# Swapping side chains on a minibinder for an archaeal CheB-CheR fusion protein

The starting design was a 66-residue minibinder that laid two helices across its target, a sequence from an archaeal CheB-CheR fusion protein of the two-component chemotaxis family. All structures and binding outcomes here were computed, and none was tested by experiment.

Target: MPQTEARKTLKDAPVMWRRINSIGAILDCNSTYAANLGYSKSEILGKTIFEHVPKEEWQDMNNSLKTWFETGKVTDRKIIFKRQDGSTFPGLLHATSLYDENKNLLGSNTVIFDLTQMTDEKIKEYEQFFKDANNRLDEIKEKEYNELDEESKSEYDGLKDMFKMLSTIDLKKI

Starting binder: GITLEELARELDKRLQKELKELREELEEEGIDKKEAKKIIVKEYFKLFDEALKELYEFKEEMKEEQ

In silico complex, binder last:
Amino acid sequence: MPQTEARKTLKDAPVMWRRINSIGAILDCNSTYAANLGYSKSEILGKTIFEHVPKEEWQDMNNSLKTWFETGKVTDRKIIFKRQDGSTFPGLLHATSLYDENKNLLGSNTVIFDLTQMTDEKIKEYEQFFKDANNRLDEIKEKEYNELDEESKSEYDGLKDMFKMLSTIDLKKI
Amino acid sequence: GITLEELARELDKRLQKELKELREELEEEGIDKKEAKKIIVKEYFKLFDEALKELYEFKEEMKEEQ
Repeated sequence: MPQTEARKTLKDAPVMWRRINSIGAILDCNSTYAANLGYSKSEILGKTIFEHVPKEEWQDMNNSLKTWFETGKVTDRKIIFKRQDGSTFPGLLHATSLYDENKNLLGSNTVIFDLTQMTDEKIKEYEQFFKDANNRLDEIKEKEYNELDEESKSEYDGLKDMFKMLSTIDLKKI
Repeated sequence: GITLEELARELDKRLQKELKELREELEEEGIDKKEAKKIIVKEYFKLFDEALKELYEFKEEMKEEQ
């Protein structure tokens, strides 16, 4: 299943990933996302993204979600995150959208780079991961895609858009 | 009672239903596509703010009951 392969790729990804609905409630995340914030996955699911942002930064996150609804994307957006232990880090957000069959926005996939961890070695790891993931998704045959139900197509399309976008980012210029 | 996660999913469904109904109404009225988008975005902002307020009020009630 194409969408299952894409989700499996994200499960062990070295970058933080989450999926949210249109009000910012977290529907899914990878182990990197949960570990970096200091939570278990079960402590994250169903919470909103505001739980992980200091209160003084909530207006910035609100603006980011509203911009996402207007445009369908968020790129190069810096947000301060708060971990369970109270420490903070600057994250760089890139989000692409999930759509229903009528092209209405349902939610987004977001990748977050923890800017405190952007060493040259880590950047090479991210770049290789994004290229490999994008290439893997490009190998999916049209027939396999066409056999998916609409929900699965929407999930696959959103993840494909995300990996394609991420493979073009010049992380060294951050 | 319901969980915070169940409420968040329900509020999203209500928001999506409201937006769907508004889109259908604007199409039936023949509203220009660009103008319709502006109306939809403004309604999303309102519904989004209302949903977050309801979630936070529910969360505070859970604390008081425990």

On the binder's first helix, Asp12 and Gln16 hydrogen-bonded to Ser22 in a target loop. On its second, Tyr44 bonded to that serine's backbone, and Phe48 rested against target Ile23, Phe50, Leu65 and Lys66. Binder Leu19, Ile40, Val41 and Tyr44 gathered around Phe69 on a target helix, while binder Asp49 and Lys59 formed salt bridges with target Lys66 and Glu51, respectively.

Each step made swaps in the best binder so far, called the parent, and was compared with it.

## Step 1: Glutamine 16 to leucine, valine 41 to alanine, aspartate 49 to serine

With these three swaps introduced, predicted affinity for the target fell, so the parent stayed.

Leucine could not make glutamine's hydrogen bonds to target Ser22 and Leu105. Alanine reached target Phe69 but no longer Glu70, and serine gave up the salt bridge to target Lys66. Binder Lys37 also lost its bond to the backbone of target Glu70. This step alone could not show which loss mattered.

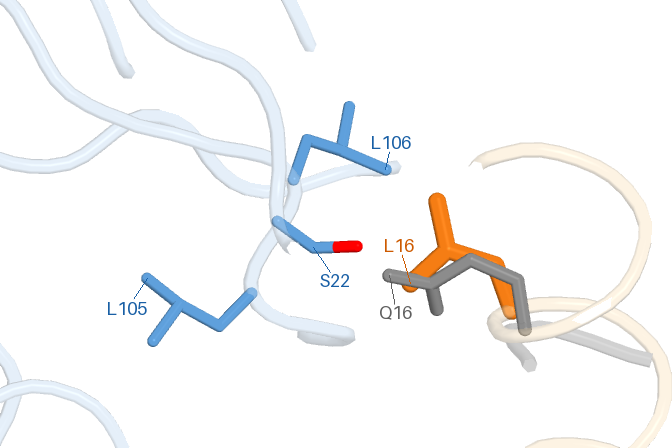
Glutamine 16 to leucine, with the old side chain in gray, the new one in orange, and target Ser22, Leu105 and Leu106 in blue. Throughout, dashed lines are the polar contacts of just the one model drawn; only those that persist from model to model count as bonds in the text.

## Step 2: Glutamate 5 to methionine, phenylalanine 45 to methionine

As for these two methionines, the binder carrying them was predicted to bind more tightly and became the parent.

Binder Glu5 had only grazed target Leu45 and Gly46, whereas Met5 settled against both and against target Leu27. On the second helix, Met45 kept phenylalanine's contact with target Lys66 and added Asn62. Flexible, nonpolar side chains plausibly fitted these surfaces better, though either swap could have supplied the gain.

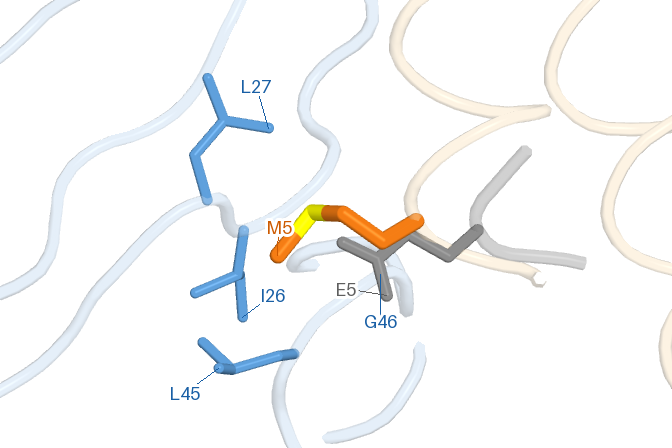
Glutamate 5 to methionine, beside target Ile26, Leu27, Leu45 and Gly46.

## Step 3: Valine 41 to histidine, tyrosine 44 to leucine

Here two swaps on the second helix were examined. Predicted binding was greatly diminished, and both were dropped.

In the parent, Val41 touched target Lys66, Phe69 and Glu70, while Tyr44 linked target Phe69 to the backbone of Ser22. The variant could not be placed reliably on the target. Leucine lacks tyrosine's hydrogen-bonding hydroxyl, and histidine is larger and more polar than valine, so either might have disturbed the fit.

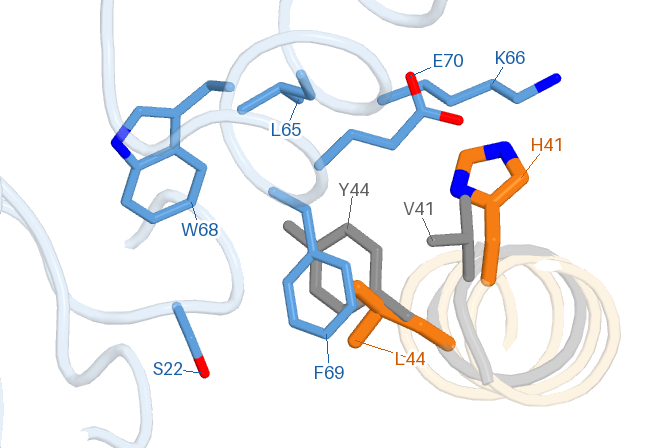
Valine 41 to histidine and tyrosine 44 to leucine, laid onto the parent's pose near target Ser22, Lys66, Phe69 and Glu70.

## Step 4: Arginine 23 to asparagine, lysine 37 to aspartate, leucine 55 to methionine

This triple mutant was classed as strongly affinity-reducing in the predictions and was discarded.

No dependable binding arrangement emerged. The parent's Arg23 and Leu55 had only brushed the target, but its Lys37 lay against target Glu70 and bonded to that residue's backbone. Aspartate cannot donate this bond and might repel the glutamate, making it a plausible but unproven cause.

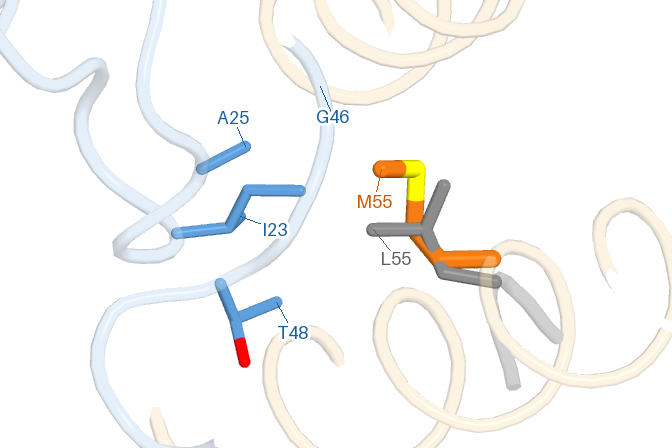
Leucine 55 to methionine, near target Ile23, Ala25, Gly46 and Thr48.

## Step 5: Arginine 9 to glutamine, lysine 33 to proline, leucine 52 to valine

With these swaps in place, computed affinity rose, and all three were carried forward.

Binder Gln9 touched target Leu27 more lightly than arginine had, and Val52 kept target Thr48 but let go of Phe50. Binder position 33 had no lasting contact before or after. Elsewhere, binder Lys59 gained contact with target Lys47. These mixed changes did not readily explain the improvement.

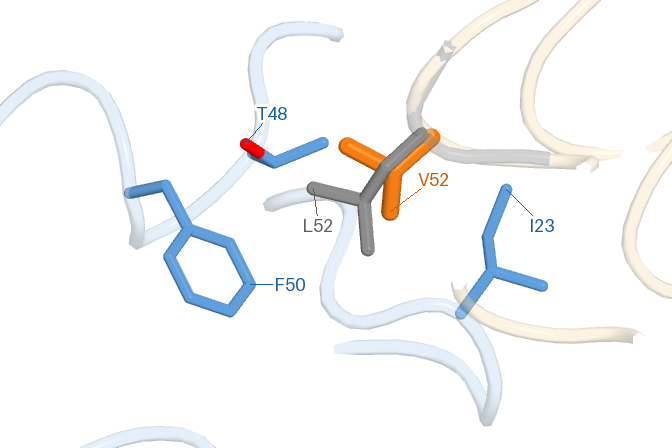
Leucine 52 to valine, beside target Ile23, Thr48 and Phe50.

## Step 6: Valine 41 to glutamine, tyrosine 44 to threonine, aspartate 49 to glutamine

For this combination, the prediction was much looser binding, and the parent was kept.

The variant's position on the target was uncertain. Binder Asp49 had by now only skimmed target Asn62, so it seemed to have little to lose. More likely, threonine was too short to span target Ser22 and Phe69 as tyrosine had, or polar glutamine was a poor substitute for valine beside that aromatic ring.

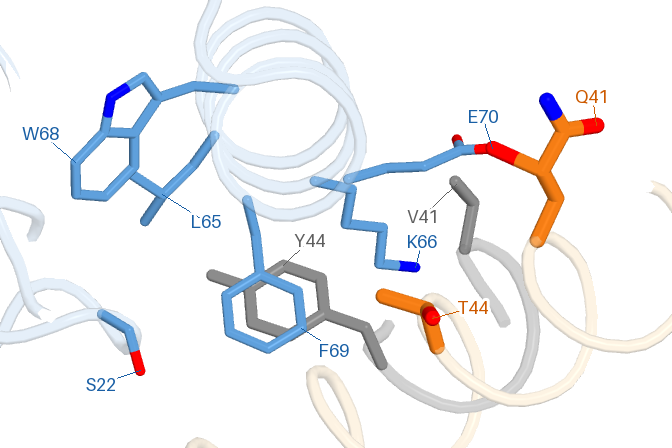
Tyrosine 44 to threonine and valine 41 to glutamine, near target Ser22, Lys66, Phe69 and Glu70.

## Step 7: Alanine 8 to phenylalanine, glutamine 16 to threonine, isoleucine 40 to tryptophan

This step examined swaps on both helices. Modelled binding was sharply diminished, and none was retained.

The parent's Ala8 had bonded through its backbone to target Asn21, its Gln16 to target Ser22 and Leu105, and its Ile40 had leaned on target Phe69. No trustworthy complex was obtained for the variant. Large rings at two close-fitting positions may have crowded the interface, although threonine's share was unknown.

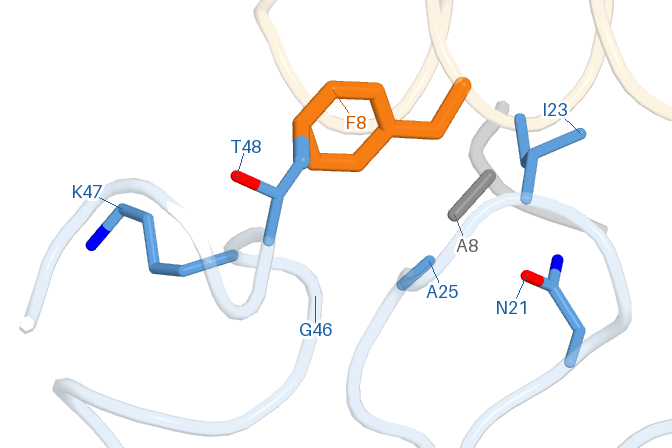
Alanine 8 to phenylalanine, near target Asn21, Ile23, Ala25 and Gly46 through Thr48.

## Step 8: Glutamine 16 to methionine, alanine 51 to valine, tyrosine 56 to lysine

The predictions marked this mutant as strongly affinity-reducing, leaving the parent in place.

Binder Met16 lacked the hydrogen bonds to target Ser22 and Leu105, and Lys56 lost tyrosine's faint contact with target Glu51. Binder Val51 still met target Ile23, but its neighbour Val52 came away from target Thr48. Branching at position 51 may have nudged the second helix, though that swap was not isolated.

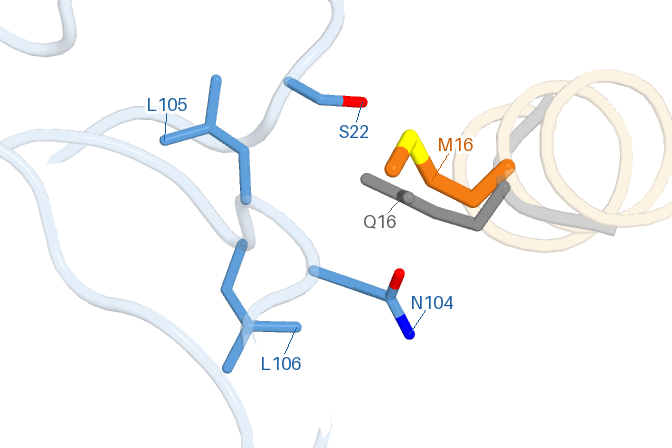
Glutamine 16 to methionine, beside target Ser22, Asn104, Leu105 and Leu106.

## Step 9: Leucine 11 to valine, aspartate 12 to asparagine

With this pair introduced, predicted affinity fell steeply, and the pair was set aside.

The contacts offered little explanation. Binder Val11 met target Ile23 as leucine had. Binder Asn12 preserved the contact with target Asn21 and the hydrogen bonds to Ser22, and even reached Ile23. The loss of aspartate's charge, or valine's weaker tendency to form helices, might have been responsible.

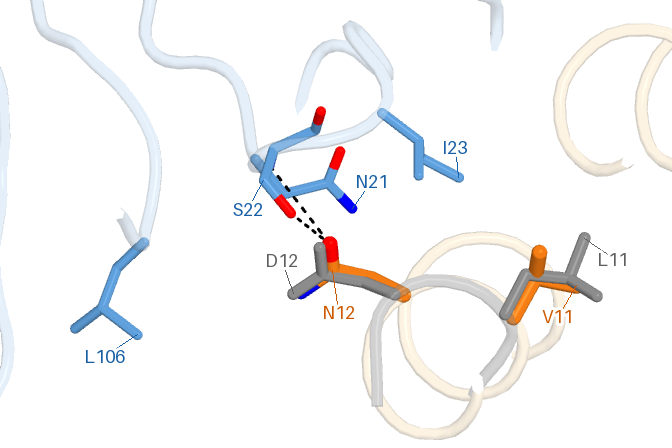
Aspartate 12 to asparagine and leucine 11 to valine, beside target Asn21, Ser22, Ile23 and Leu106.

## Step 10: Leucine 4 to alanine, leucine 15 to tyrosine

As for these first-helix swaps, the binder was expected to hold the target far more loosely, so neither survived.

Binder Ala4 kept target Gly46 but fell short of Lys47. Binder Tyr15 only grazed target Ile23, where leucine had sat firmly, and binder Asp12 lost its bond to the backbone of target Ser22. Together, the swaps seemed to unsettle both the helix's nonpolar fit and its nearby hydrogen bonding.

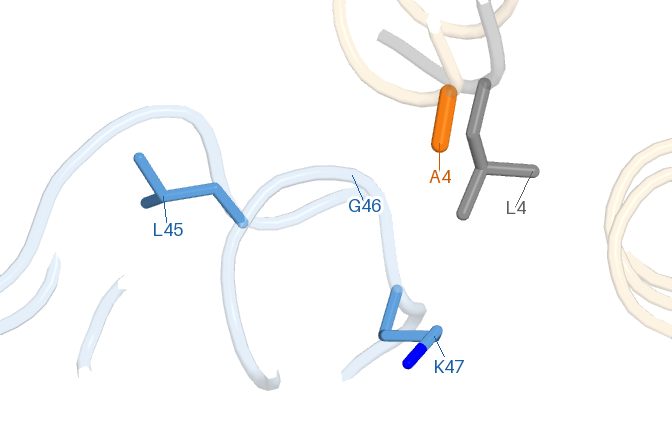
Leucine 4 to alanine, beside target Leu45, Gly46 and Lys47.

## Step 11: Aspartate 12 to isoleucine

Here aspartate 12 to isoleucine was examined alone. It greatly diminished predicted binding and was rejected.

Aspartate had rested on target Asn21 and hydrogen-bonded to both the side chain and backbone of target Ser22. With isoleucine, no convincing placement was found. A branched hydrocarbon cannot make those bonds and would probably leave the loop's polar groups without a partner.

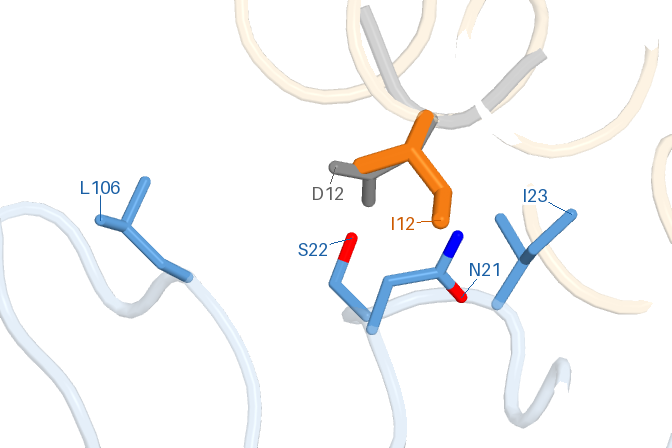
Aspartate 12 to isoleucine, laid onto the parent's pose near target Asn21, Ser22, Ile23 and Leu106.

## Step 12: Phenylalanine 48 to leucine

The phenylalanine 48 to leucine mutant was computed to be affinity-enhancing and became the parent.

Leucine retained the contacts with target Ile23 and Leu65 but gave up Phe50, which binder Val52 now reached. The smaller side chain may have let the second helix settle more comfortably on this hydrophobic patch. A residue can touch less of the target while helping its neighbours fit.

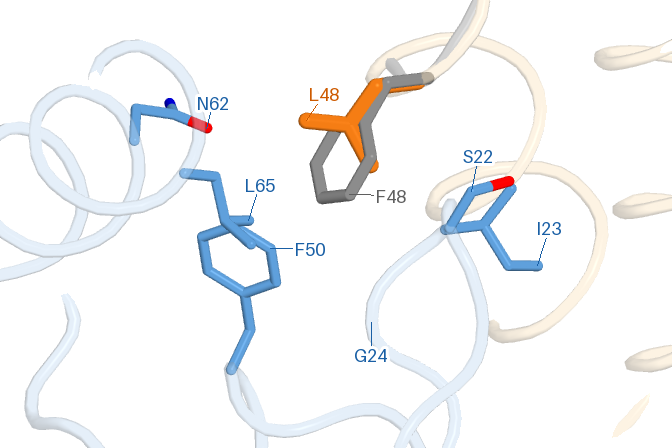
Phenylalanine 48 to leucine, among target Ile23, Phe50, Asn62 and Leu65.

## Step 13: Glutamine 16 to leucine, leucine 55 to serine, tyrosine 56 to methionine

With all three swaps made, modelled affinity held about steady, and the parent remained.

Binder Leu16 rested on target Ser22 without glutamine's hydrogen bonds, and Ser55, like the leucine before it, made only glancing contacts. Binder Met56 engaged target Phe50, Glu51 and Trp58, where tyrosine had merely brushed Glu51, but binder Val52 lost target Thr48. The changes may have cancelled, or each may have mattered little.

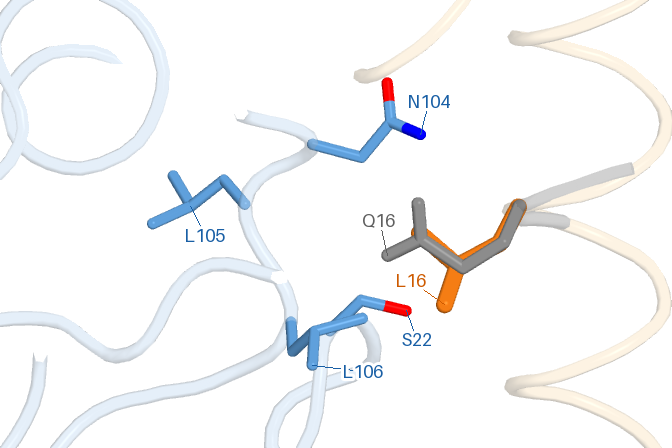
Glutamine 16 to leucine, near target Ser22, Asn104, Leu105 and Leu106.

## Step 14: Methionine 5 to phenylalanine, leucine 19 to arginine, tyrosine 44 to histidine

For this set of swaps, far looser binding was predicted, and none was adopted.

The variant had no reliable placement. The parent's Met5 had covered target Leu27, Leu45 and Gly46, while its Leu19 and Tyr44 both met target Phe69. Arginine would bring charge to that ring, histidine might not reach target Ser22, and phenylalanine is less pliable than methionine. Any of these could have contributed.

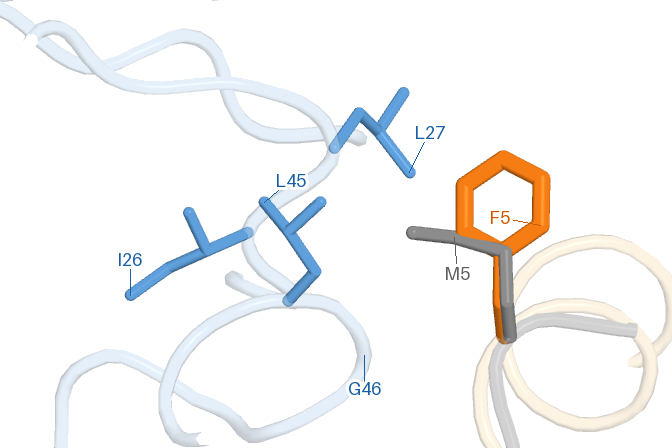
Methionine 5 to phenylalanine, laid onto the parent's pose near target Ile26, Leu27, Leu45 and Gly46.

## Step 15: Glutamine 16 to leucine, isoleucine 40 to valine

Here one swap on each helix was examined. Predicted binding was essentially unaffected, so the parent was retained.

Binder Leu16 lost glutamine's hydrogen bonds and only skimmed target Ser22, Leu105 and Leu106. Binder Val40, one carbon smaller than isoleucine, still lay against target Phe69, suggesting that a modest trim was tolerable there.

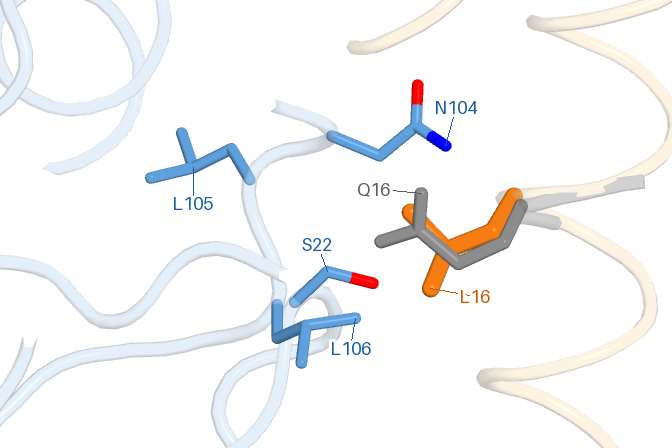
Glutamine 16 to leucine, with target Ser22, Asn104, Leu105 and Leu106.

## Step 16: Glutamine 16 to leucine

As a single mutant, glutamine 16 to leucine was classed as about affinity-neutral in the predictions and was not carried forward.

Leucine lay against target Ser22, replacing the hydrogen bonds to that residue and the backbone of target Leu105. Those bonds apparently brought little net benefit, perhaps because water can satisfy the same groups. This pointed to the swaps at binder positions 41 and 49 as likelier causes of the decline in step 1, although the parent had since changed.

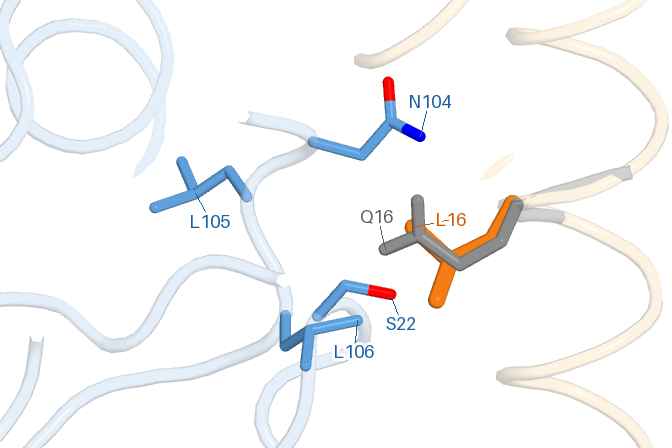
Glutamine 16 to leucine, alongside target Ser22 and Asn104 through Leu106.

## Step 17: Alanine 51 to isoleucine

With alanine 51 changed to isoleucine, predicted affinity fell, and alanine was kept.

Both side chains touched target Ile23, but in the variant binder Leu11 no longer did. The extra bulk probably displaced a useful neighbour. This agreed with step 8, where valine at this position also accompanied a lost contact nearby.

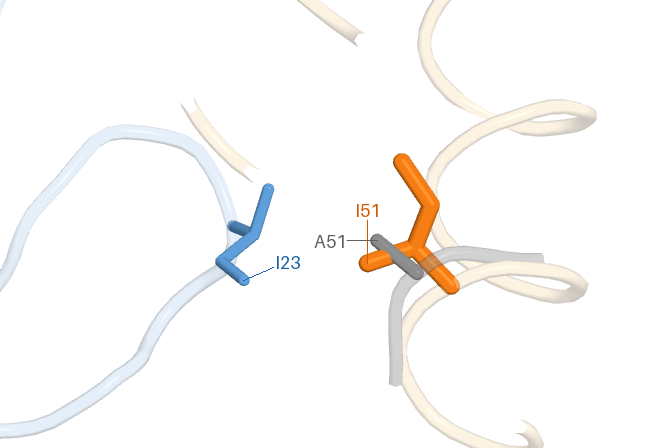
Alanine 51 to isoleucine, beside target Ile23.

## The resulting design

The best design was the parent from step 12, predicted to bind far better than the start. It carried glutamate 5 to methionine, arginine 9 to glutamine, lysine 33 to proline, phenylalanine 45 to methionine, phenylalanine 48 to leucine and leucine 52 to valine.

Final binder: GITLMELAQELDKRLQKELKELREELEEEGIDPKEAKKIIVKEYMKLLDEAVKELYEFKEEMKEEQ

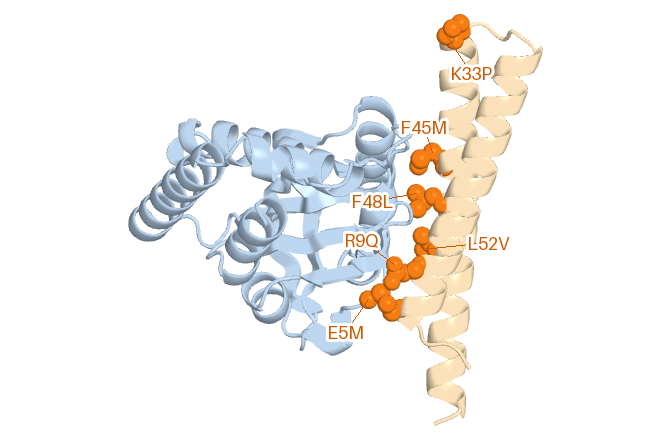
The final complex, with the target pale blue, the binder pale orange, and side chains that differ from the start as orange spheres.

## What this target wants from a binder

At the target loop holding Ser22, the predictions favored hydrogen bonds from binder Asp12 and Tyr44. Isoleucine at position 12 was very costly on its own. Every variant lacking Tyr44 also fared far worse, though each carried other swaps. Binder position 16 was more forgiving, accepting leucine about as well as glutamine.

Around target Ile23, the predictions favored nonpolar side chains sized to share the space: leucine at binder positions 11, 15 and 48, and alanine at 51. Single swaps supported leucine over phenylalanine at 48 and alanine over isoleucine at 51.

Evidence elsewhere came from combined swaps. The favored binder surrounded target Phe69 with Leu19, Ile40, Val41 and Tyr44, offered Lys37 to target Glu70, and laid Met45 against target Asn62 and Lys66. Its Leu4 and Met5 covered the target loop from Leu45 to Lys47.

The predictions argued against replacing binder Asp12 or Tyr44 and against adding bulk near target Ile23. More tentatively, they disfavored polar or charged replacements for the nonpolar side chains around target Phe69, and an acidic residue facing target Glu70.